# Designing a nanobody against a DUF2441 protein

Target, a DUF2441 domain-containing protein from Rhodomicrobium: MQRTYFHCAPLPLHIGSIIYQGNWGRLFSLYEAKPGEGLPTNAFKEVVLELSRKLYAPDAPSRLDCVFVTPTIEEAIAFRNKYQRTNLIYEVTPVGEAPPLHVGSYELALAPYPQKYFQAIFDMGRDYWTVPATANREVLIGSPVRIEHMCEVPTPPALVFT

Starting nanobody, numbered sequentially along the chain: QVQLQQSGGGLVQAGGSLRLSCAASGRGFSTYNAGWFRQAPGKEREFVGGIRAKDGSTTYADSVRGRFTISRDDAKATVYLQMNSLKPEDTAVYYCATTESSSSLRYMNIYLIWGQGTQVTVSS

The predicted pose of the binder on its target:
């Protein structure tokens, strides 16, 4: 269905509720420096991604001021099963017309660093904003979204380590 | 969900013309903006041109301005790329794509739905 996306959320949400952009960015705004500790790796990645956005895609929504969704239920289920196994999945629609969008690869953003990470993180930042995402897609929506209904989805399969 | 089916393309001599079509299926075509992109072997996909649904305004890459024209037919849910004065350098696989976004149509990462691609070969 046109203008329908899927959002993974950790809490039950009422139909008609609005999810405002910026939840991911607000999480990082709560981080505090501790004496003797370096920056958390995720915060470091997000700084690189935001600076890269300003360089390569300044009109794209910021990861720090967006709602993260997927374009299909299958992609939402795959993401939930891999990263957010207890989350619920909701069908959502953007509030208003024609919001700013960015289609990116969540695998590119979430991949572990190689041991020699310094150049790789610059490449990750550039590629996230410039290389078309064809699989493992996340969509950054630069507007609020409305909850349309909770999706009825299978529970995640059990993890198998052998 | 919207699906895009491309048609047209083929072999044409330099100086010739060709029209590519990109037909949408599913609901809501009238609200989608469209873009045309192309990819030559060994090169990155590049913007060719785009058209907005709301006002029909168009934008083009400098390399094709004045030679290529984009139009849309909402009744047929189809976007067209008319290519005139073709050059061997225009040889590529051409892709259409659609987006709901208000962002720049040149920006490849706003497009969720892509056509399958159509080969255009321009011989000298």
């Amino acid at each position: 269905m046109q203008r329908t996306y899927f959002h993974c959320a950790p809490l039950p949400l009422h139909i008609g509720s609005i999810i405002y952009q910026g939840n991911w960015g607000r999480l990082f705004s709560l981080y505090e420096a501790k004496p003797g500790e370096g920056l958390p790796t995720n915060a470091f990645k997000e700084v690189v991604l935001e600076l890269s956005r300003k360089l390569y895609a300044p009109d794209a929504p910021s990861r720090l001021d967006c709602v993260f969704v997927t374009p299909t239920i299958e992609e939402a289920i795959a993401f939930r099963n891999k990263y957010q196994r207890t989350n619920l999945i909701y069908e959502v629609t953007p509030v208003g017309e024609a919001p700013p969008l960015h289609v990116g690869s969540y695998e590119l953003a979430l991949a572990p660093y190689p041991q020699k990470y310094f150049q790789a993180i610059f490449d990750m930042g550039r590629d996230y904003w410039t290389v078309p995402a064809t699989a493992n897609r996340e969509v950054l929506i630069g507007s609020p979204v409305r909850i349309e209904h909770m999706c009825e989805v299978p529970t995640p399969p059990a993890l198998v380590f052998t | 969900q919207v699906q895009l089916q491309q048609s047209g393309g083929g072999l044409v001599q330099a100086g010739g013309s060709l029209r590519l079509s990109c037909a949408a299926s599913g609901r809501g075509f009238s609200t989608y903006n469209a873009g045309w992109f192309r990819q030559a072997p060994g090169k990155e996909r590049e913007f060719v041109g785009g058209i907005r649904a709301k006002d029909g305004s168009t934008t083009y890459a400098d390399s094709v301005r004045g030679r290529f024209t984009i139009s849309r037919d909402d009744a047929k849910a189809t976007v067209y790329l008319q290519m005139n004065s073709l050059k061997p350098e225009d040889t590529a696989v051409y892709y259409c794509a659609t987006t709901e976004s208000s962002s720049s149509l040149r920006y490849m990462n706003i497009y969720l739905i892509w056509g399958q691609g159509t080969q255009v070969t321009v011989s000298s």

Every structure and binding outcome here is a computed prediction, with no experimental measurement behind it.

## CDR3 and the target's strands and loops

Binding-wise, the Tyr32Arg, Ser101Pro, Tyr111Asp variant is predicted to be severely impaired. No reliable binding pose emerges. Of the replaced residues, Ser101 does the most, hydrogen-bonding to the backbone of target Pro99 and Leu101. Proline may distort the loop there, but any of the mutations could be responsible.

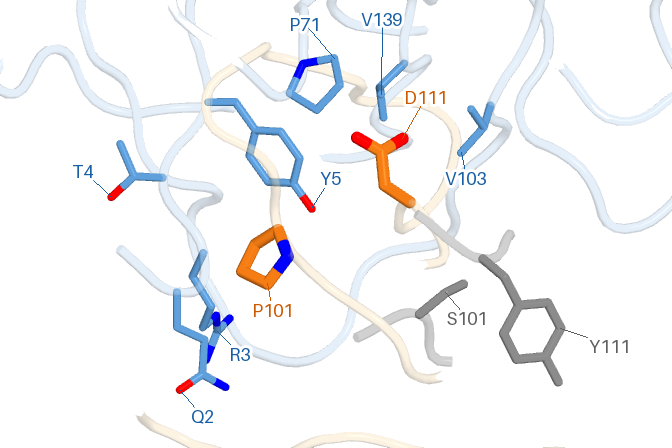
Ser101Pro and Tyr111Asp are laid onto the earlier pose near target Arg3, Tyr5 and Val103, with old side chains gray, new ones orange and target residues blue. These views use one predicted model apiece and draw its polar contacts as dashes; only those that persist from model to model count as bonds in the text.

The Ser102Gly, Tyr111Leu, Leu112Phe variant's predicted grip is far looser than the starting design's, and its placement is uncertain. Binder Leu112 originally rests against target Tyr5, Pro71 and Val103. Phenylalanine might crowd that patch, while glycine could slacken the loop beside target Ala98.

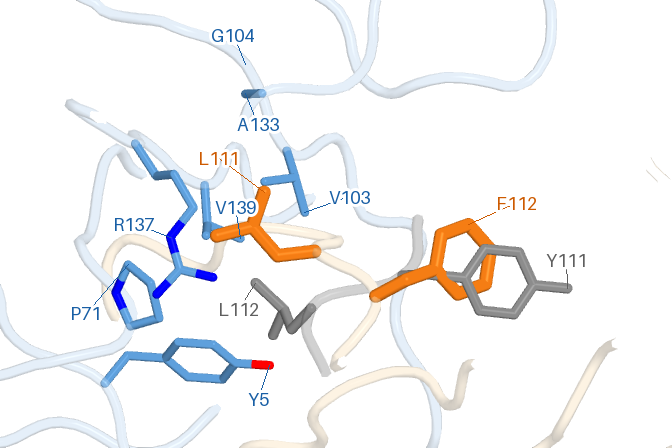
Leu112Phe and Tyr111Leu are laid onto the earlier pose near target Tyr5, Pro71 and Val103.

Thr31Leu, Ser102Gln and Tyr107Trp are expected to make a much worse binder than the start. Binder Tyr107 originally lies against target Ala57 and Ala60 and hydrogen-bonds to target His102 and the Trp129 backbone. The variant lacks a trustworthy pose, so its contacts cannot explain the loss.

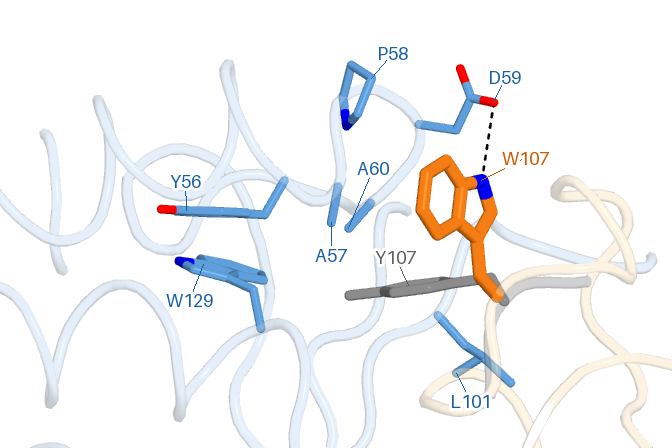
Tyr107Trp is shown with target Ala57, Ala60 and Trp129.

With Ser102Ala, Tyr107Trp and Leu112Ile, the binder is predicted to hold about as firmly as the start, which remains the best design so far. Trp107 gives up the tyrosine's contacts and only grazes target Tyr56. Ala102 still meets target Ala98, while Ile112 trades target Val103 for Arg3 and Leu101. New packing by binder Arg27 and Ile113 at the target's N-terminus may help offset the losses.

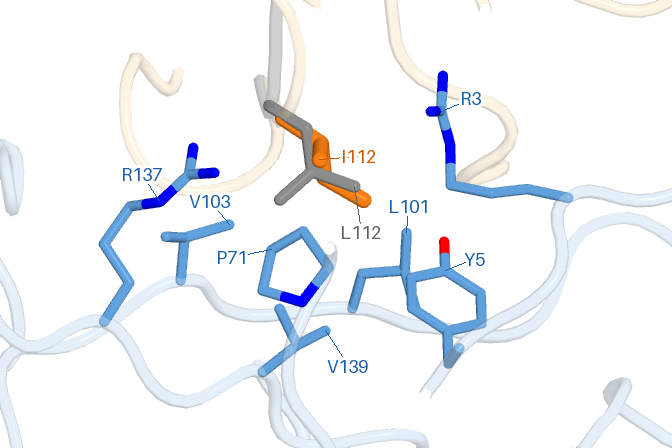
Leu112Ile is shown with target Arg3, Tyr5, Pro71 and Leu101.

## CDR1 and the target's N-terminus

Predicted binding of the Thr31Lys, Asn33Ser, Ser103Gly variant is improved over the start. Lys31 reaches target Met1, where threonine had no lasting contact, and binder Ser102 gains a backbone hydrogen bond with target Pro99. Neither Ser33 nor Gly103 steadily touches the target, though glycine may let its neighbor settle. Their effects cannot be separated, and all three carry forward.

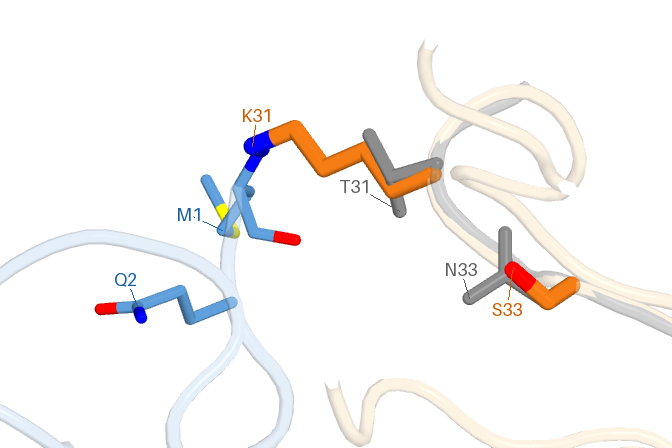
Thr31Lys and Asn33Ser are shown with target Met1 and Gln2.

## Around target Asp59, Ala98 and His102

The Tyr107Arg variant's predicted grip is tighter than that of the best design so far, and the mutation is kept. Arginine preserves the contacts with target Ala57, Ala60 and His102, and bonds to the backbone of target Leu101 instead of Trp129. It adds a salt bridge to target Asp59, which also gains a bond from the binder's Ser104 backbone. Arginine plausibly suits this site because its long stem packs against the alanines while its positive tip meets the acid.

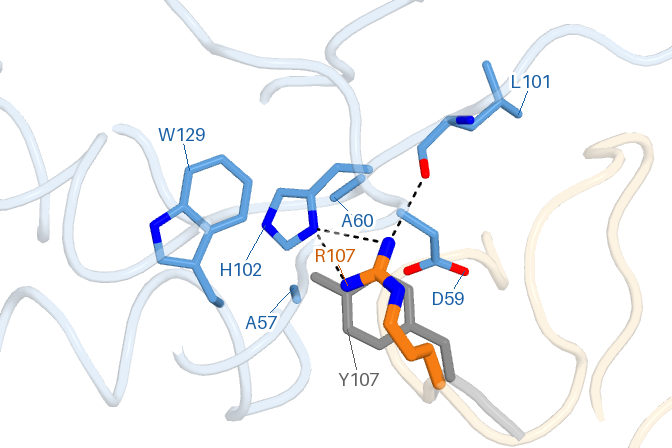
Tyr107Arg is shown with target Ala57, Asp59, Ala60 and His102.

Ser101Gly, Ser102Leu and Arg107Pro are expected to make a much worse binder. No dependable pose is found. Proline cannot reproduce arginine's salt bridge or side-chain hydrogen bonds, making it a likely contributor, though it is not tested alone.

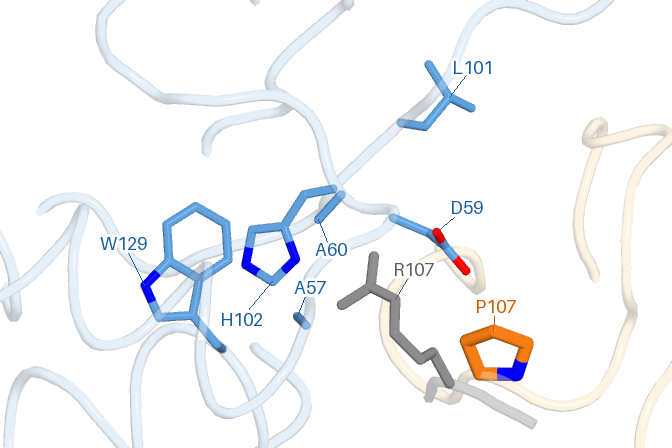
Arg107Pro is shown with target Asp59, Leu101 and His102.

With Ser102Asn, Ile110Ser and Tyr111Met, the binder is predicted to hold far less firmly. Beforehand, Ser102 bonds to the backbone of target Ala98 and Pro99, while binder Ile110 and Tyr111 only brush the surface. The variant has no clear placement, leaving the cause unresolved.

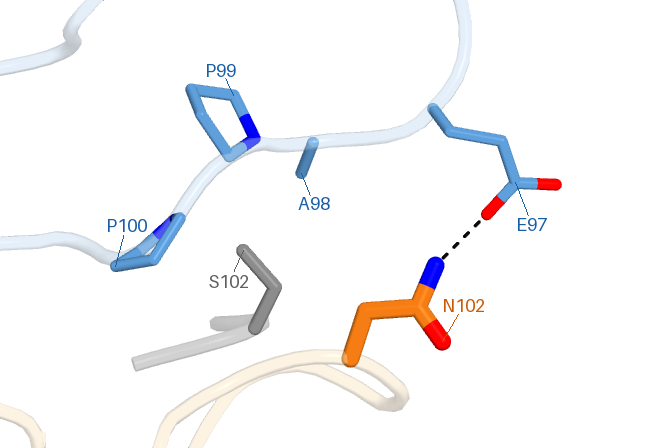
Ser102Asn is shown with target Ala98 and Pro99.

Computed binding of the Ser101Leu variant is severely impaired. The new leucine still touches target Leu101 but loses serine's hydrogen bonds. Its neighbors suffer too: binder Glu100 loses its bond to target Tyr5, and binder Ser102 its bonds to target Ala98. This suggests that bulk at position 101 displaces the surrounding loop.

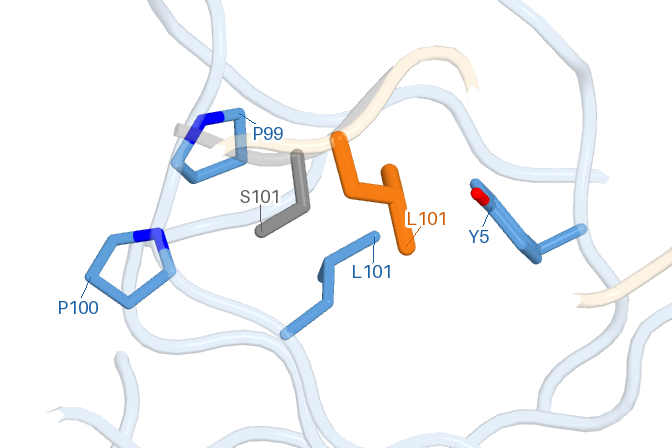
Ser101Leu is shown with target Tyr5, Pro99 and Leu101.

The Asn109Ser variant's modelled grip is about the same as before, so Asn109 stays. Serine keeps the backbone pairing with target Val103 and exchanges asparagine's other hydrogen bonds for one to target His102. Binder Arg107 loses its bond to that histidine but packs against target Asp59, and binder Leu112 loses its bond to target Arg137. These changes apparently balance.

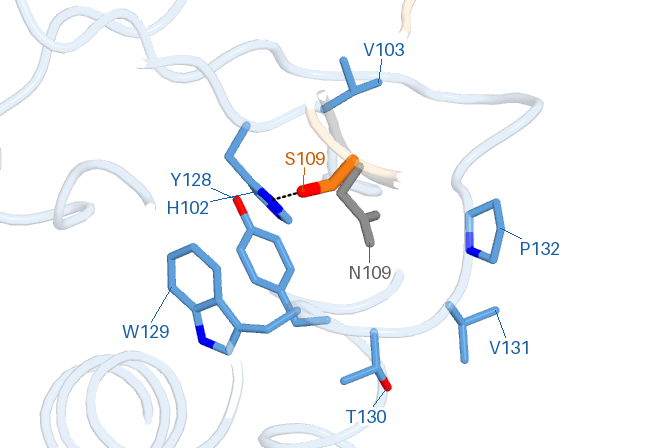
Asn109Ser is shown with target His102, Val103 and Val131.

Tyr32Gln, Ser102Met and Ser104Arg amount to a roughly neutral change in predicted binding and are not kept. Met102 retains backbone pairing with target Ala98, though not Pro99. Arg104 keeps the backbone bond to target Asp59 and adds packing, while binder Glu100 loses its bond to target Tyr5. Bonds made by the backbone can survive a side-chain swap, which may explain the tolerance.

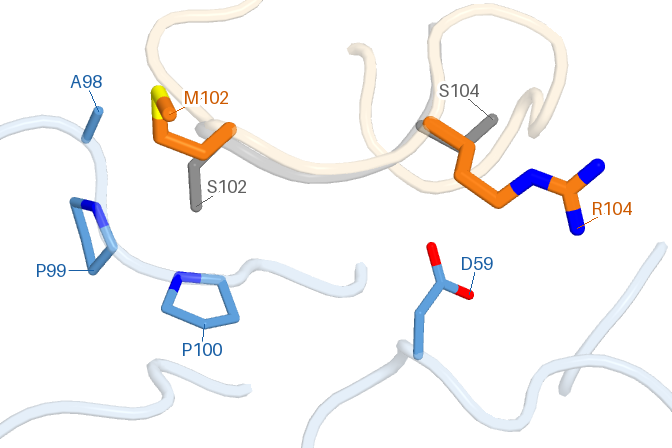
Ser102Met and Ser104Arg are shown with target Asp59 and Ala98.

With Tyr32Asp, Glu100Ser and Ser101Lys, the binder is predicted to hold far less firmly. The shorter Ser100 loses glutamate's packing against target Arg3 and Tyr5 and its bond to that tyrosine. Lys101 only skims the surface, and binder Ser102 loses packing and backbone pairing with target Ala98. Both lost reach at 100 and added bulk at 101 could contribute.

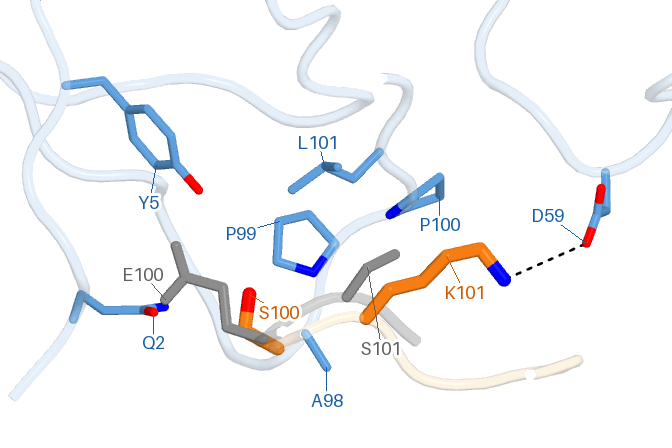
Glu100Ser and Ser101Lys are shown with target Tyr5, Ala98 and Leu101.

Binding-wise, the Ser101Met, Gly103Ala, Asn109Ser variant is computed to be greatly impaired. Met101 lies against target Pro100 and Leu101 without serine's hydrogen bonds, and binder Ser102 lets go of target Ala98. Since Asn109Ser alone is about neutral, suspicion falls on the large methionine, although Gly103Ala may share the blame.

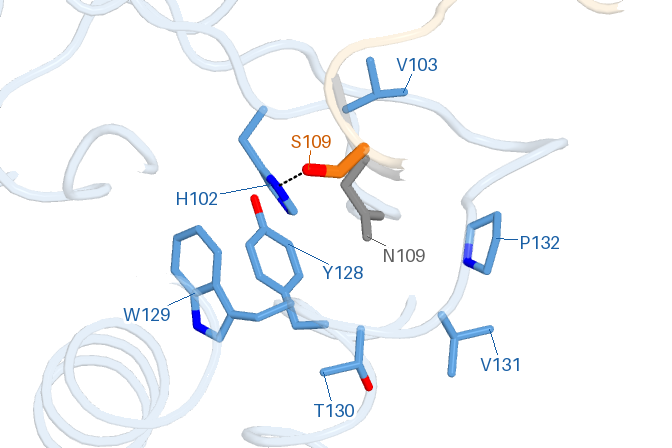
Asn109Ser is shown with target His102, Val103 and Val131.

The Gly28Thr, Ser101Gly, Ile110Leu variant's predicted grip is tighter, making it the best design so far. Thr28 grazes target Met1, while binder Gly101 and Leu110 touch target Leu101 only lightly. Serine's hydrogen bonds disappear, as do the backbone bonds from binder Ser102 to target Ala98 and from binder Leu112 to target Arg137. The contacts do not explain the gain, but the Ser101 hydroxyl is evidently dispensable in this combination.

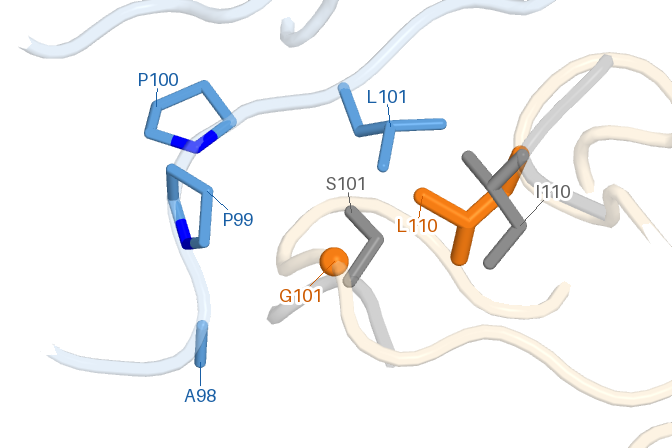
Ser101Gly and Ile110Leu are shown with target Ala98, Pro99 and Leu101.

Asn109Val is expected to make a worse binder. Valine keeps the backbone pairing with target Val103 and adds packing against target Trp129, Thr130 and Val131. However, asparagine's other bonds to the backbone of target Val103 and Val131 vanish, and binder Arg107 loses its bond to target His102. Given that serine is tolerated, this position seems to prefer a side chain that can hydrogen-bond.

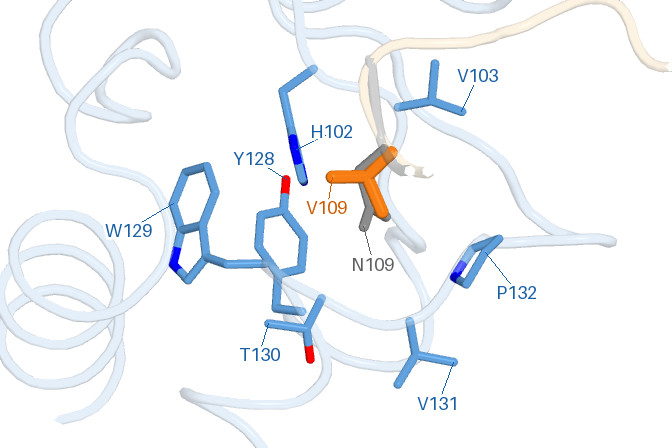
Asn109Val is shown with target His102, Val103, Trp129 and Val131.

With Gly101Ser, Ser104Asn and Arg107Tyr, the binder is predicted to hold far less firmly. Tyr107 still meets target Ala57, Ala60 and His102, but target Asp59 loses both its salt bridge and its bond to the binder's backbone. Binder Ser102 also shifts its backbone pairing from target Pro99 to Ala98. Restored bonds, including one from binder Ser101 to target Pro99, apparently cannot make up for releasing Asp59.

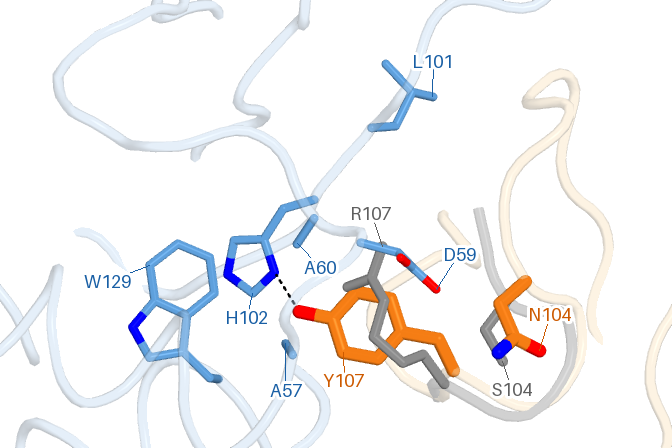
Arg107Tyr and Ser104Asn are shown with target Ala57, Asp59 and His102.

## The whole interface

The best design overall carries Gly28Thr, Thr31Lys, Asn33Ser, Ser101Gly, Ser103Gly, Tyr107Arg and Ile110Leu. It has a confidently modelled interface and is predicted to bind far better than the start.

Final sequence: QVQLQQSGGGLVQAGGSLRLSCAASGRTFSKYSAGWFRQAPGKEREFVGGIRAKDGSTTYADSVRGRFTISRDDAKATVYLQMNSLKPEDTAVYYCATTEGSGSLRRMNLYLIWGQGTQVTVSS

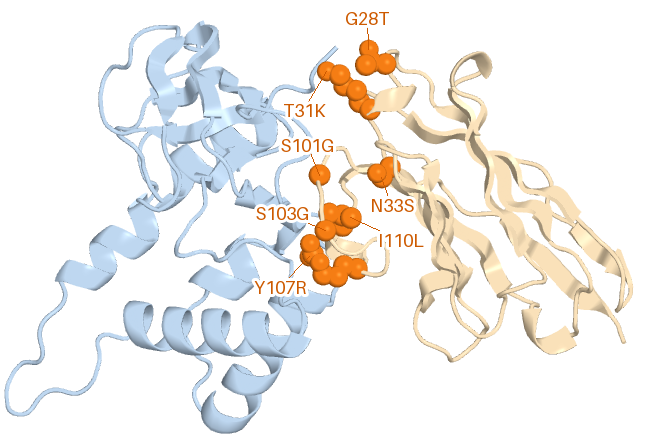
The final complex shows the target in pale blue and the binder in pale orange, with side chains that differ from the start as orange spheres.

The predictions favor an interface carried by CDR3. The clearest gain comes from arginine at binder position 107, which lies against target Ala57 and Ala60 and pairs with Asp59. Binder position 101 favors a very small residue, glycine or serine, and position 109 a small polar one, asparagine or serine, beside target His102 and Val103.

The favored design also keeps Glu100 against target Arg3 and Tyr5, Met108 on target Pro132, and an aliphatic side chain at 112 by target Pro71. Binder positions 102 and 104 bond through their backbones and tolerate some substitutions. In CDR1, Arg27 rests on target Met1 and binder Lys31 ends up in a salt bridge with target Glu97, though neither contribution is isolated.

The predictions argue against bulk at 101, against trading hydrogen bonds for hydrophobic packing at 109, and against giving up the contacts to target Asp59. Prolines in CDR3 also look risky, although they appear only alongside other mutations.